Target, a serine hydrolase family protein: MENAYLIHGTSTRDDDWFPWLEEEAKPIIALDRIWLPNPFNPQQAEWDQAVDNQINPQDNLILVAHSLGCITALRYIERHHVKDARLLLVGAFDKGLSAYPELDGFMKDRPHYEQIFPKLAKATVITAKDDPIVPYQNSIEVANKIRAKLIVKETGGHFLTSDGFTKFPLALKELNKLAE

Starting design, a 67-residue minibinder: MSERMELKLSENVTLRVTFTKHPDGGFSAHAELEDDDDVQEMEFEGMKSDEDQIELIREYLESYESR

Folding the sequences together gives this model.
């Protein structure tokens, strides 16, 4: 059984495809959904503390993240002494978005990839060309910085319930590949 | 229905792409960028044309060069 954690974005741990992925990953992967405080008014310090309290640093761990959870996952890897971590990032970005200036404070402390990449065994980034929140080019940039496999869908929006994503078979497929 | 292409981008960098046209009219592609010992993988799903996939590969390569 692989140890894995899911770090949600500015929805909640009980929204979108997150509960579905936890259930469908069984019995191969024990995917525990993180509780992030104030997901509708997120603060970096609170989110970093939450993941530090709920995720034990360990070798070979798997992190699955969505949106704002992606930079939180990257920051976790940067801060901790782990080896051969594996990442599945959906709708990733690592810098402020001009349409969402309220996130500037959260995004100000950008990841130091020289302290992240050597700790990774594998990574996959999923994005959609029609993502109206996180331009897909931002996810391409993150994928290149962590040398991830990049998957681009023509459609998918921001992979929310409102985009039709209460189930996400592609994410399950890629999660299983990371666990192999 | 698949077509393969190989482009040597520099002495050490080779791009290999498999383009697939599906019976429903959709397009996909699988690309591998070999840079010395590293291979970086790209997948494009549900695309409207090969031109869209080529543009995405170009954007990837620009980001790759500046990473």
């Amino acid at each position: 059984m692989e140890n894995a954690y899911l770090i949600h974005g500015t929805s909640t741990r009980d929204d979108d495809w997150f509960p579905w992925l936890e259930e469908e990953a069984k019995p191969i992967i024990a995917l525990d959904r993180i509780w992030l405080p104030n997901p509708f008014n997120p603060q970096q310090a609170e989110w970093d503390q939450a993941v530090d309290n709920q995720i034990n640093p360990q070798d070979n761990l798997i992190l699955v993240a969505h949106s704002l959870g992606c930079i939180t996952a990257l920051r976790y890897i940067e801060r901790h002494h782990v080896k051969d971590a594996r990442l599945l990032l959906v709708g990733a970005f690592d810098k402020g978005l001009s349409a969402y200036p309220e996130l500037d404070g959260f995004m100000k402390d950008r990841p130091h990839y020289e302290q992240i990449f050597p700790k990774l065994a594998k990574a996959t980034v999923i994005t959609a060309k029609d993502d109206p929140i996180v331009p897909y080019q931002n996810s391409i940039e993150v994928a290149n910085k962590i040398r991830a496999k990049l998957i681009v869908k023509e459609t998918g929006g921001h992979f929310l319930t409102s985009d039709g994503f209460t189930k996400f078979p592609l994410a399950l497929k890629e999660l299983n590949k990371l666990a192999e | 229905m698949s077509e393969r292409m190989e482009l040597k981008l520099s002495e050490n960098v080779t791009l290999r792409v498999t383009f697939t046209k599906h019976p429903d009219g959709g397009f996909s592609a699988h690309a591998e960028l070999e840079d010395d010992d590293d291979v970086q993988e790209m997948e494009f799903e549900g695309m409207k044309s090969d031109e869209d996939q080529i543009e995405l590969i170009r954007e990837y390569l620009e980001s790759y060069e500046s990473r």

The site centres on a target strand, K149 to K153, flanked by loop residues K129, R147 and E154 and a helix carrying Y136, Q137, I140 and N144. The binder's fourth strand pairs with this strand through the backbones of E41, E43 and E45, while its helix lays L56, E59 and Y60 against the target helix. Throughout, residues numbered above 100 are the target's and the rest are the binder's.

All structures and binding outcomes here come from computation, not measurement. Each round applies swaps to the incumbent, the best design so far.

## Round 1

D38E + F44W is predicted to bind much more weakly than the starting design, which stays the incumbent. The longer acid at loop position 38 keeps the salt bridge to target R147, and strand residue W44 still meets V152. Nearby, binder K48 loses its salt bridge to E154 and M47 leaves K153, so the bulky indole may be disturbing the following loop.

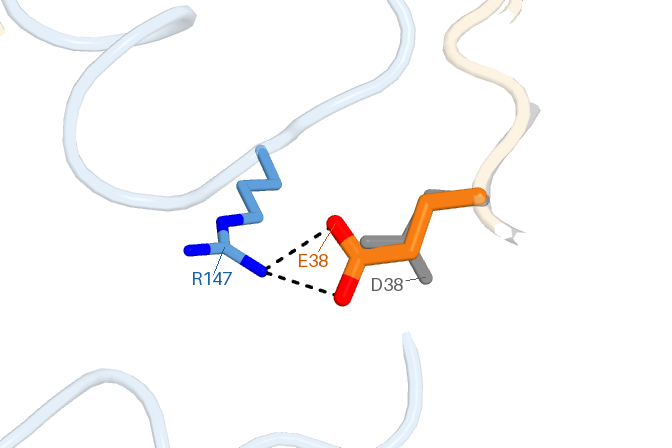
D38E beside target R147, with the old side chain gray, the new one orange and target residues blue. Each close-up shows one of several predicted models, with close polar atoms joined by dashes; some don't hold up in repeat predictions, and the text doesn't count them.

## Round 2

E41D + E45L + L56F + E59Q is far less likely to bind, by the model, and is dropped. The swaps alter two residues of the pairing strand and two helix residues that lie against target Y136. The variant cannot be placed reliably, so there are no new contacts to explain the loss.

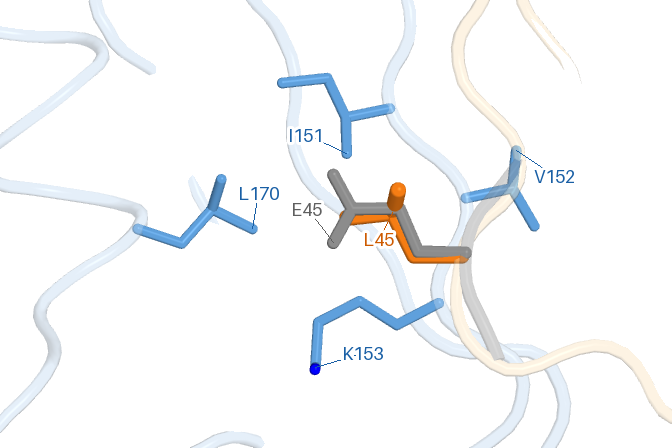
E45L with target I151, V152, K153 and L170.

## Round 3

With D38L + S63D + Y64R + R67K, predicted binding is worse, and the incumbent stands. Leucine cannot keep the salt bridge to target R147. On the binder helix, D63 retains a hydrogen bond to N144 but sits near acidic E141, while R64 approaches basic R147. Trading an attraction for two repulsions plausibly explains the decline, though K67 also gives up the arginine's contact with N144.

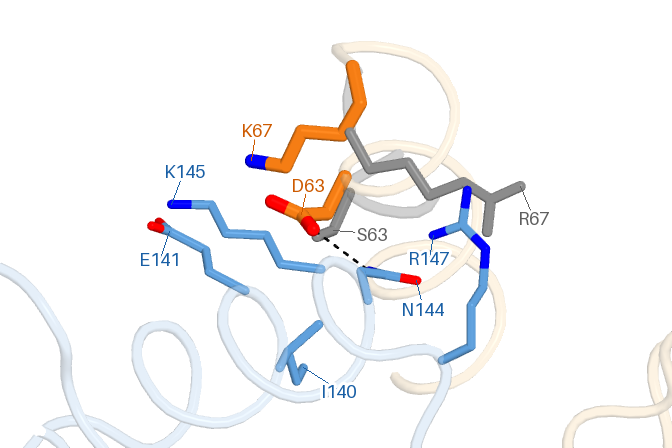
S63D and R67K with target I140, E141, N144, K145 and R147.

## Round 4

E41F + M47F + Y60L + Y64F is predicted to bind much worse and is set aside. Binder Y60 covers target I140, N144 and L150 and hydrogen-bonds to N144, whereas the smaller leucine holds none of them. F41 keeps its backbone pairing but loses side-chain contact with K149, and the K48 salt bridge goes too. F47 preserves methionine's contacts, making the loss at 60 a likelier cause.

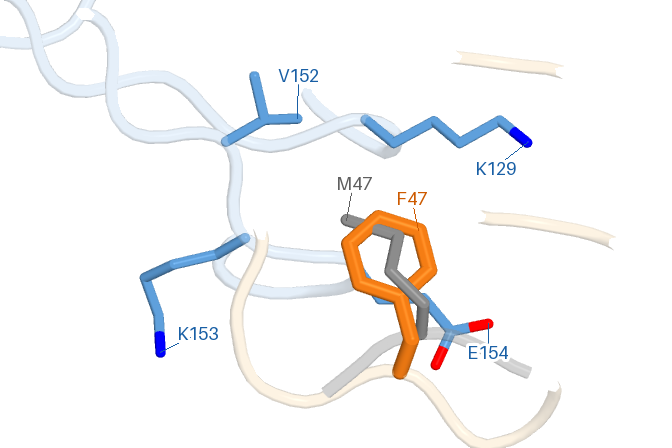
M47F with target K129, V152, K153 and E154.

## Round 5

R4K + E45L is predicted to bind more tightly and becomes the incumbent. Strand position 45 keeps its backbone hydrogen bonds to target V152 and E154, and leucine adds contact with I151, K153 and L170. K4, on the first strand, makes no lasting contact. The extra nonpolar packing may help, but the swaps arrive together and neither can take the credit.

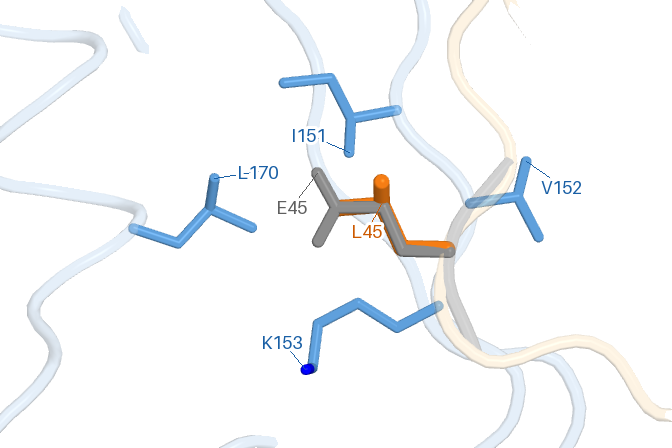
E45L with target I151, V152, K153 and L170.

## Round 6

Q40M + E41R makes binding much less likely in the model, and neither swap is kept. In the incumbent, these strand residues rest against target R147 and K149. An arginine facing that positive patch may be repelled, although the variant has no dependable pose in which to check.

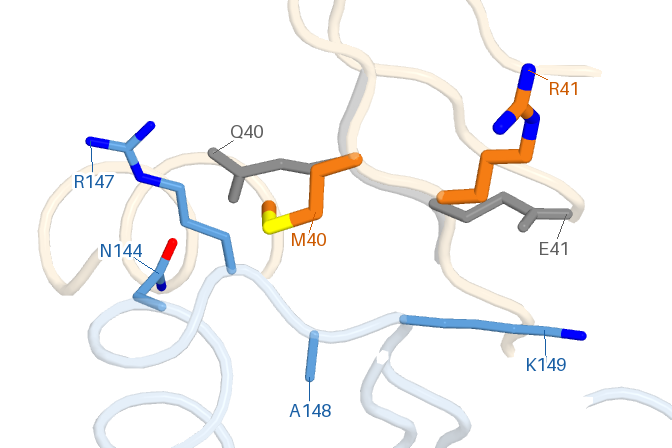
E41R and Q40M, with the variant overlaid on the incumbent's pose, near target N144, R147, A148 and K149.

## Round 7

For E41Q + E43I + K48E + Y60F, the prediction is far weaker binding, so the incumbent remains. The strands still pair, but two salt bridges vanish: I43 offers target K149 no charge, and E48 now faces E154 with a like charge. F60 keeps the ring packing but lacks the hydroxyl that bonds to N144. The lost charge pairing seems the likeliest cost.

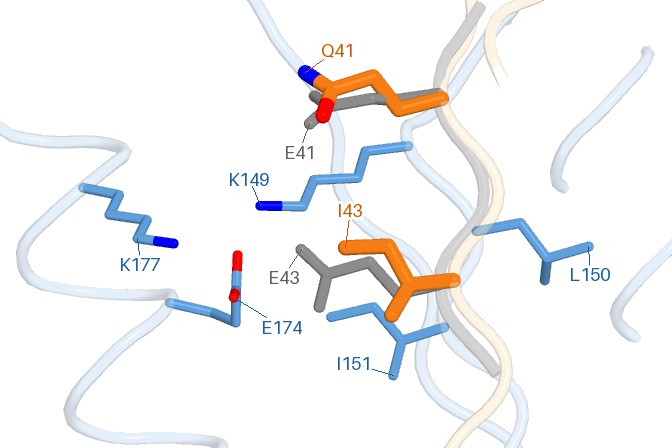
E43I and E41Q with target K149, L150, I151, E174 and K177.

## Round 8

E41H + E43A is expected to bind much worse and is discarded. H41 makes the same contacts as the glutamate, but A43 loses the salt bridge to target K149 and the packing against K149 and I151. The backbone hydrogen bonds survive, which suggests that strand pairing is not enough without an acid near K149.

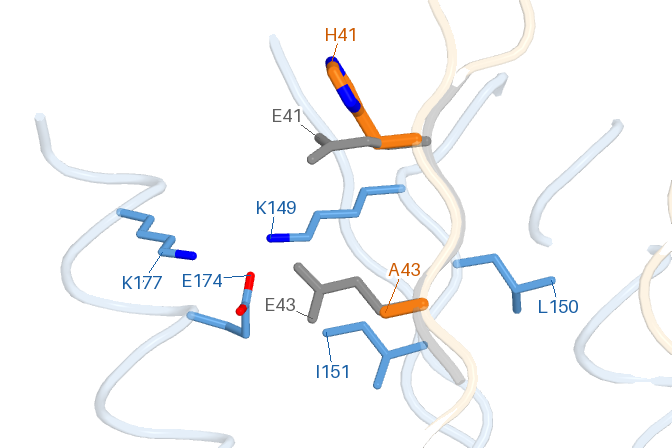
E43A and E41H with target K149, L150, I151, E174 and K177.

## Round 9

E34D + Q53I + E62V + S63A is predicted to bind better, and all four swaps enter the incumbent. Only helix position 63 touches the target, exchanging a hydrogen bond to N144 for methyl packing, while binder Y60 loses its side-chain hydrogen bond to the same residue. These contacts do not explain the gain. An effect on the binder's own fold is possible.

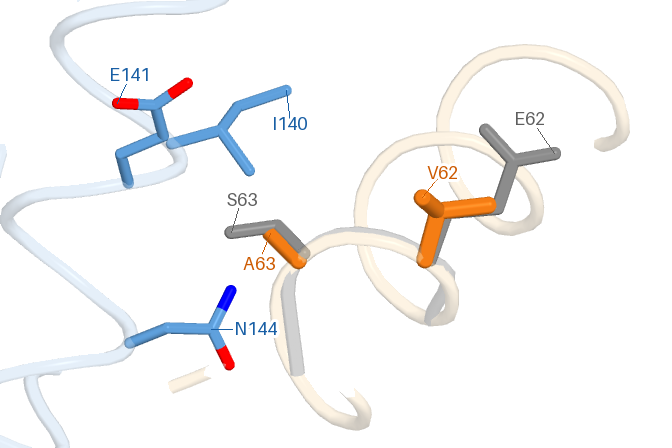
S63A and E62V with target I140, E141 and N144.

## Round 10

D35T + L56I + Y60W + R67A weakens predicted binding and is not carried forward. T35 gains a hydrogen bond to target R147, but I56 loses K129, W60 holds only I140, and A67 merely grazes N144, whose backbone the arginine had bonded. The K48 salt bridge also breaks. Thinner coverage around N144 may outweigh the new bond.

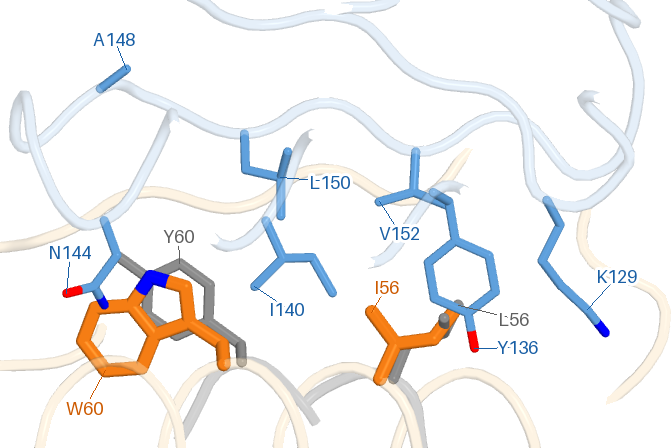
Y60W and L56I with target K129, Y136, I140, N144, A148, L150 and V152.

## Round 11

S2T + L45E + A63S + S66A leaves predicted binding about the same, and the incumbent stays. E45 keeps the backbone pairing and touches target L170, but loses I151 and K153. Binder S63 and Y60 regain hydrogen bonds to N144, while T2 and A66 lie off the interface. Either these changes offset each other, or L45 and A63 matter little here.

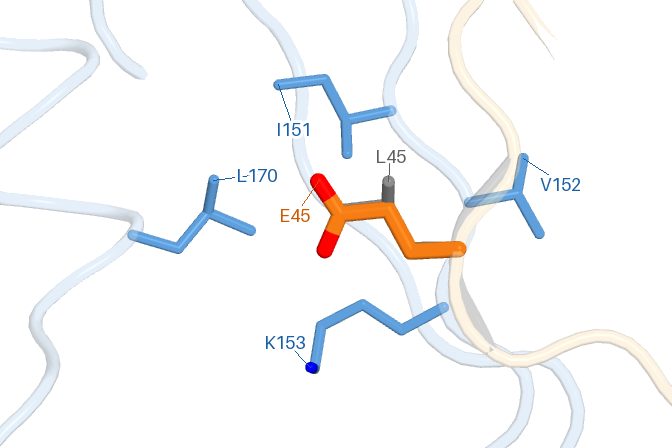
L45E with target I151, V152, K153 and L170.

## Round 12

D35E + L45F + M47Y + Y60W is much less likely to bind, by the model, and is dropped. F45 reaches only target I151 of leucine's three packing partners. W60 hydrogen-bonds to N144 but loses tyrosine's packing. Y47 adds a bond to the V152 backbone, yet its neighbour K48 lets go of E154. Three larger aromatics may fit this surface poorly.

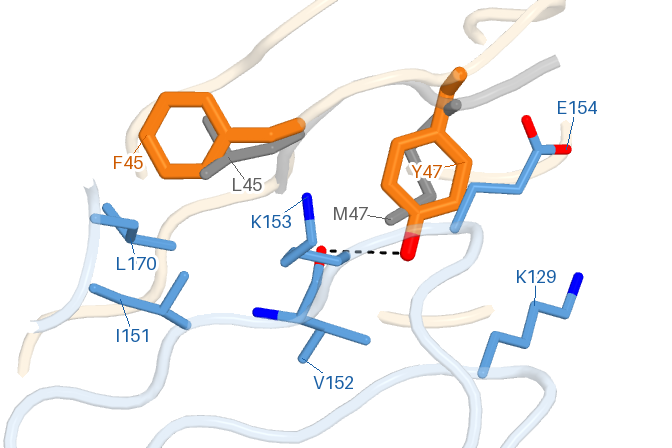
L45F and M47Y with target K129, I151, V152, K153, E154 and L170.

## Round 13

With M42I + E43D, modelled binding is essentially unchanged, so the incumbent is retained. I42 lies against target L150 as methionine does. The shorter D43 sheds some packing but keeps the salt bridge to K149, suggesting that charge matters more than length. Binder D38 loses its bridge to R147 without evident cost.

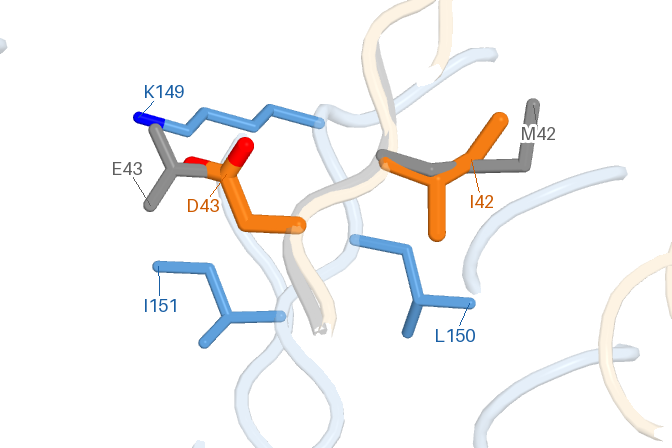
E43D and M42I with target K149, L150 and I151.

## Round 14

S2T + E3R + V62E + E65A is predicted to bind about as well as the incumbent and does not replace it. These first-strand and helix positions have no persistent target contact before or after. Glutamate's return at 62 suggests that the valine is not essential to the gain in round 9.

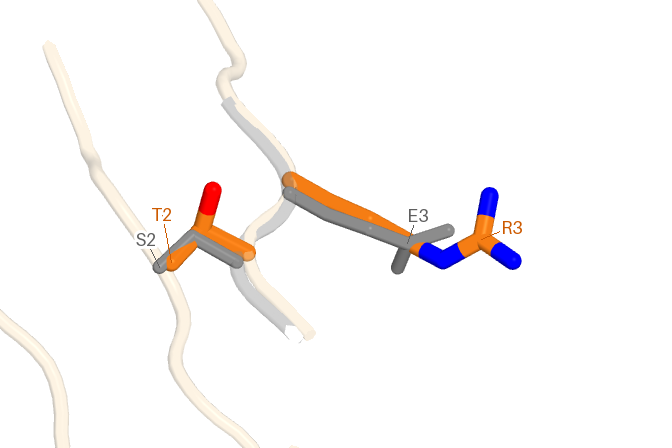
S2T and E3R, with no target residue near enough to draw.

## Round 15

E43D + M47I brings no clear change in predicted binding and is not adopted. D43 again bridges to target K149 and this time also touches I151. In the loop, I47 keeps E154 but loses V152 and K153, while binder K48 gains a backbone hydrogen bond to E154. Methionine's longer reach appears dispensable.

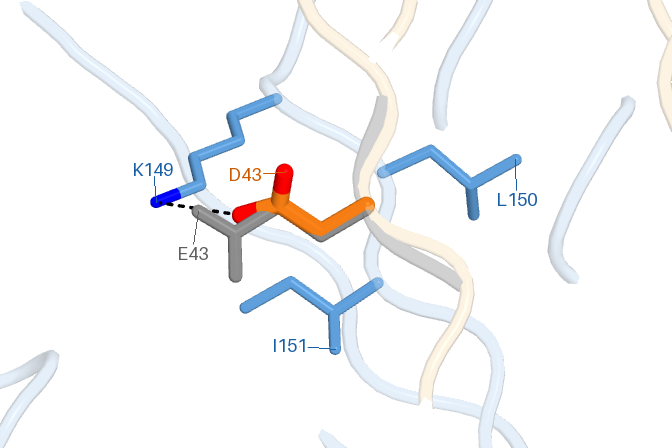
E43D with target K149, L150 and I151.

## Round 16

D35N + F44H + E59K + A63G is predicted to bind far more weakly, leaving the incumbent in place. Reversing the charge at helix position 59 removes hydrogen bonds to target Y136 and Q137 and puts a lysine near K129. G63 loses N144 and may loosen the helix, while H44 still meets V152. The binder also shifts on the target, so the cause may be shared among several swaps.

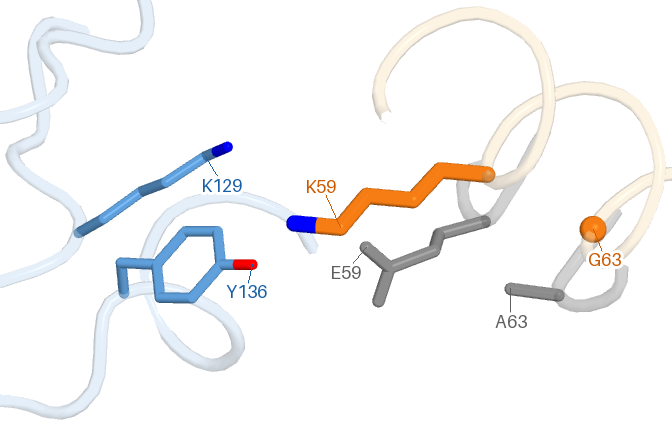
E59K and A63G, with the old binder overlaid on the new pose, near target K129 and Y136.

## Round 17

After G26T + L45E + M47I + S66R, the model finds binding about equally likely, and the incumbent holds. E45 loses leucine's packing but keeps both backbone bonds, and I47 touches only target E154. T26 and R66 make no lasting contact. Side-chain packing at 45 and 47 again seems to count for little.

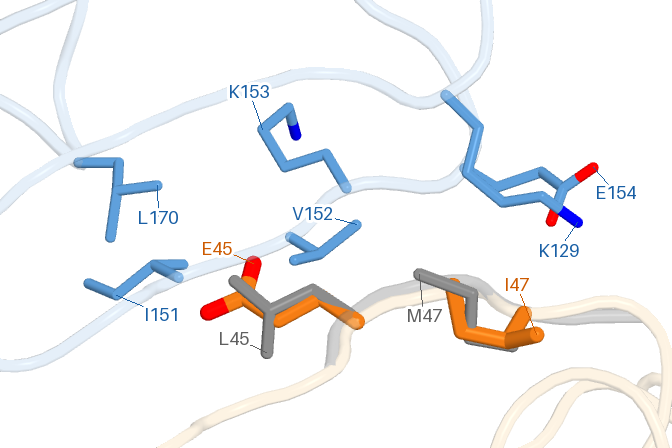
L45E and M47I with target K129, I151, V152, K153, E154 and L170.

## Round 18

S10A + E43D is level with the incumbent in predicted binding and is not kept. A10 lies outside the interface. D43 preserves the backbone pairing, the contact with target I151 and the salt bridge to K149. It also avoids glutamate's close approach to E174, with no apparent benefit.

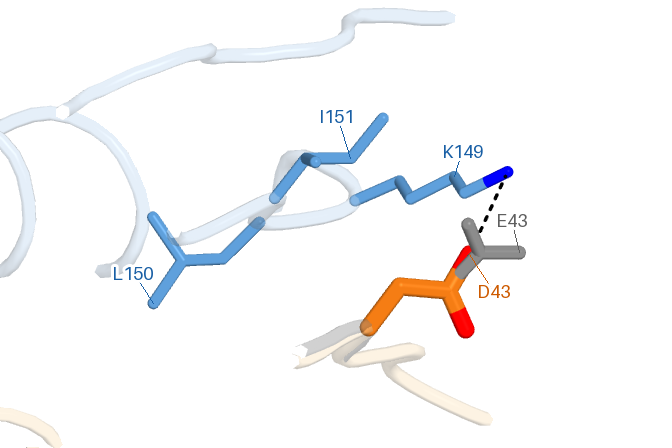
E43D with target K149, L150 and I151.

## The final design

The best design is the incumbent from round 9, carrying R4K + E34D + E45L + Q53I + E62V + S63A. It is predicted to bind much more tightly than the start, with a confidently modelled interface.

Final sequence: MSEKMELKLSENVTLRVTFTKHPDGGFSAHAELDDDDDVQEMEFLGMKSDEDIIELIREYLVAYESR

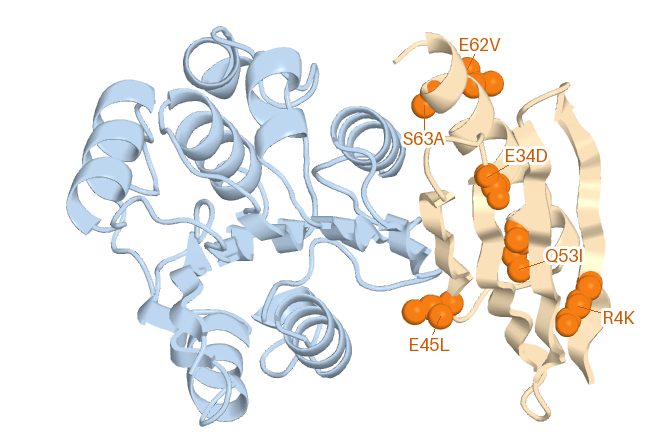
The final complex, with the target pale blue, the binder pale orange and side chains that differ from the start as orange spheres.

## What this target wants

The predictions favor a binder strand, positions 41 to 45, paired with the target backbone from L150 to E154 and supported by complementary charges. Position 43 takes either E or D opposite target K149. E41, K48 opposite E154, and E59 against Y136 and Q137 look worth keeping, since every variant that changes one fares much worse in the model, though always alongside other swaps.

For packing, the predictions favor M or I at 42, F44 and L56 against target V152, and Y60 across I140, N144 and L150. Position 45 accepts L or E, 47 accepts M or I, and 63 accepts A or S. The gains cannot be traced to one contact, and may partly come from binder K4, D34 or I53, away from the interface.

The predictions disfavor combinations that put larger aromatics at 44, 45, 47 or 60, strip the ring from 60, or add positive charge near target K129, R147 and K149.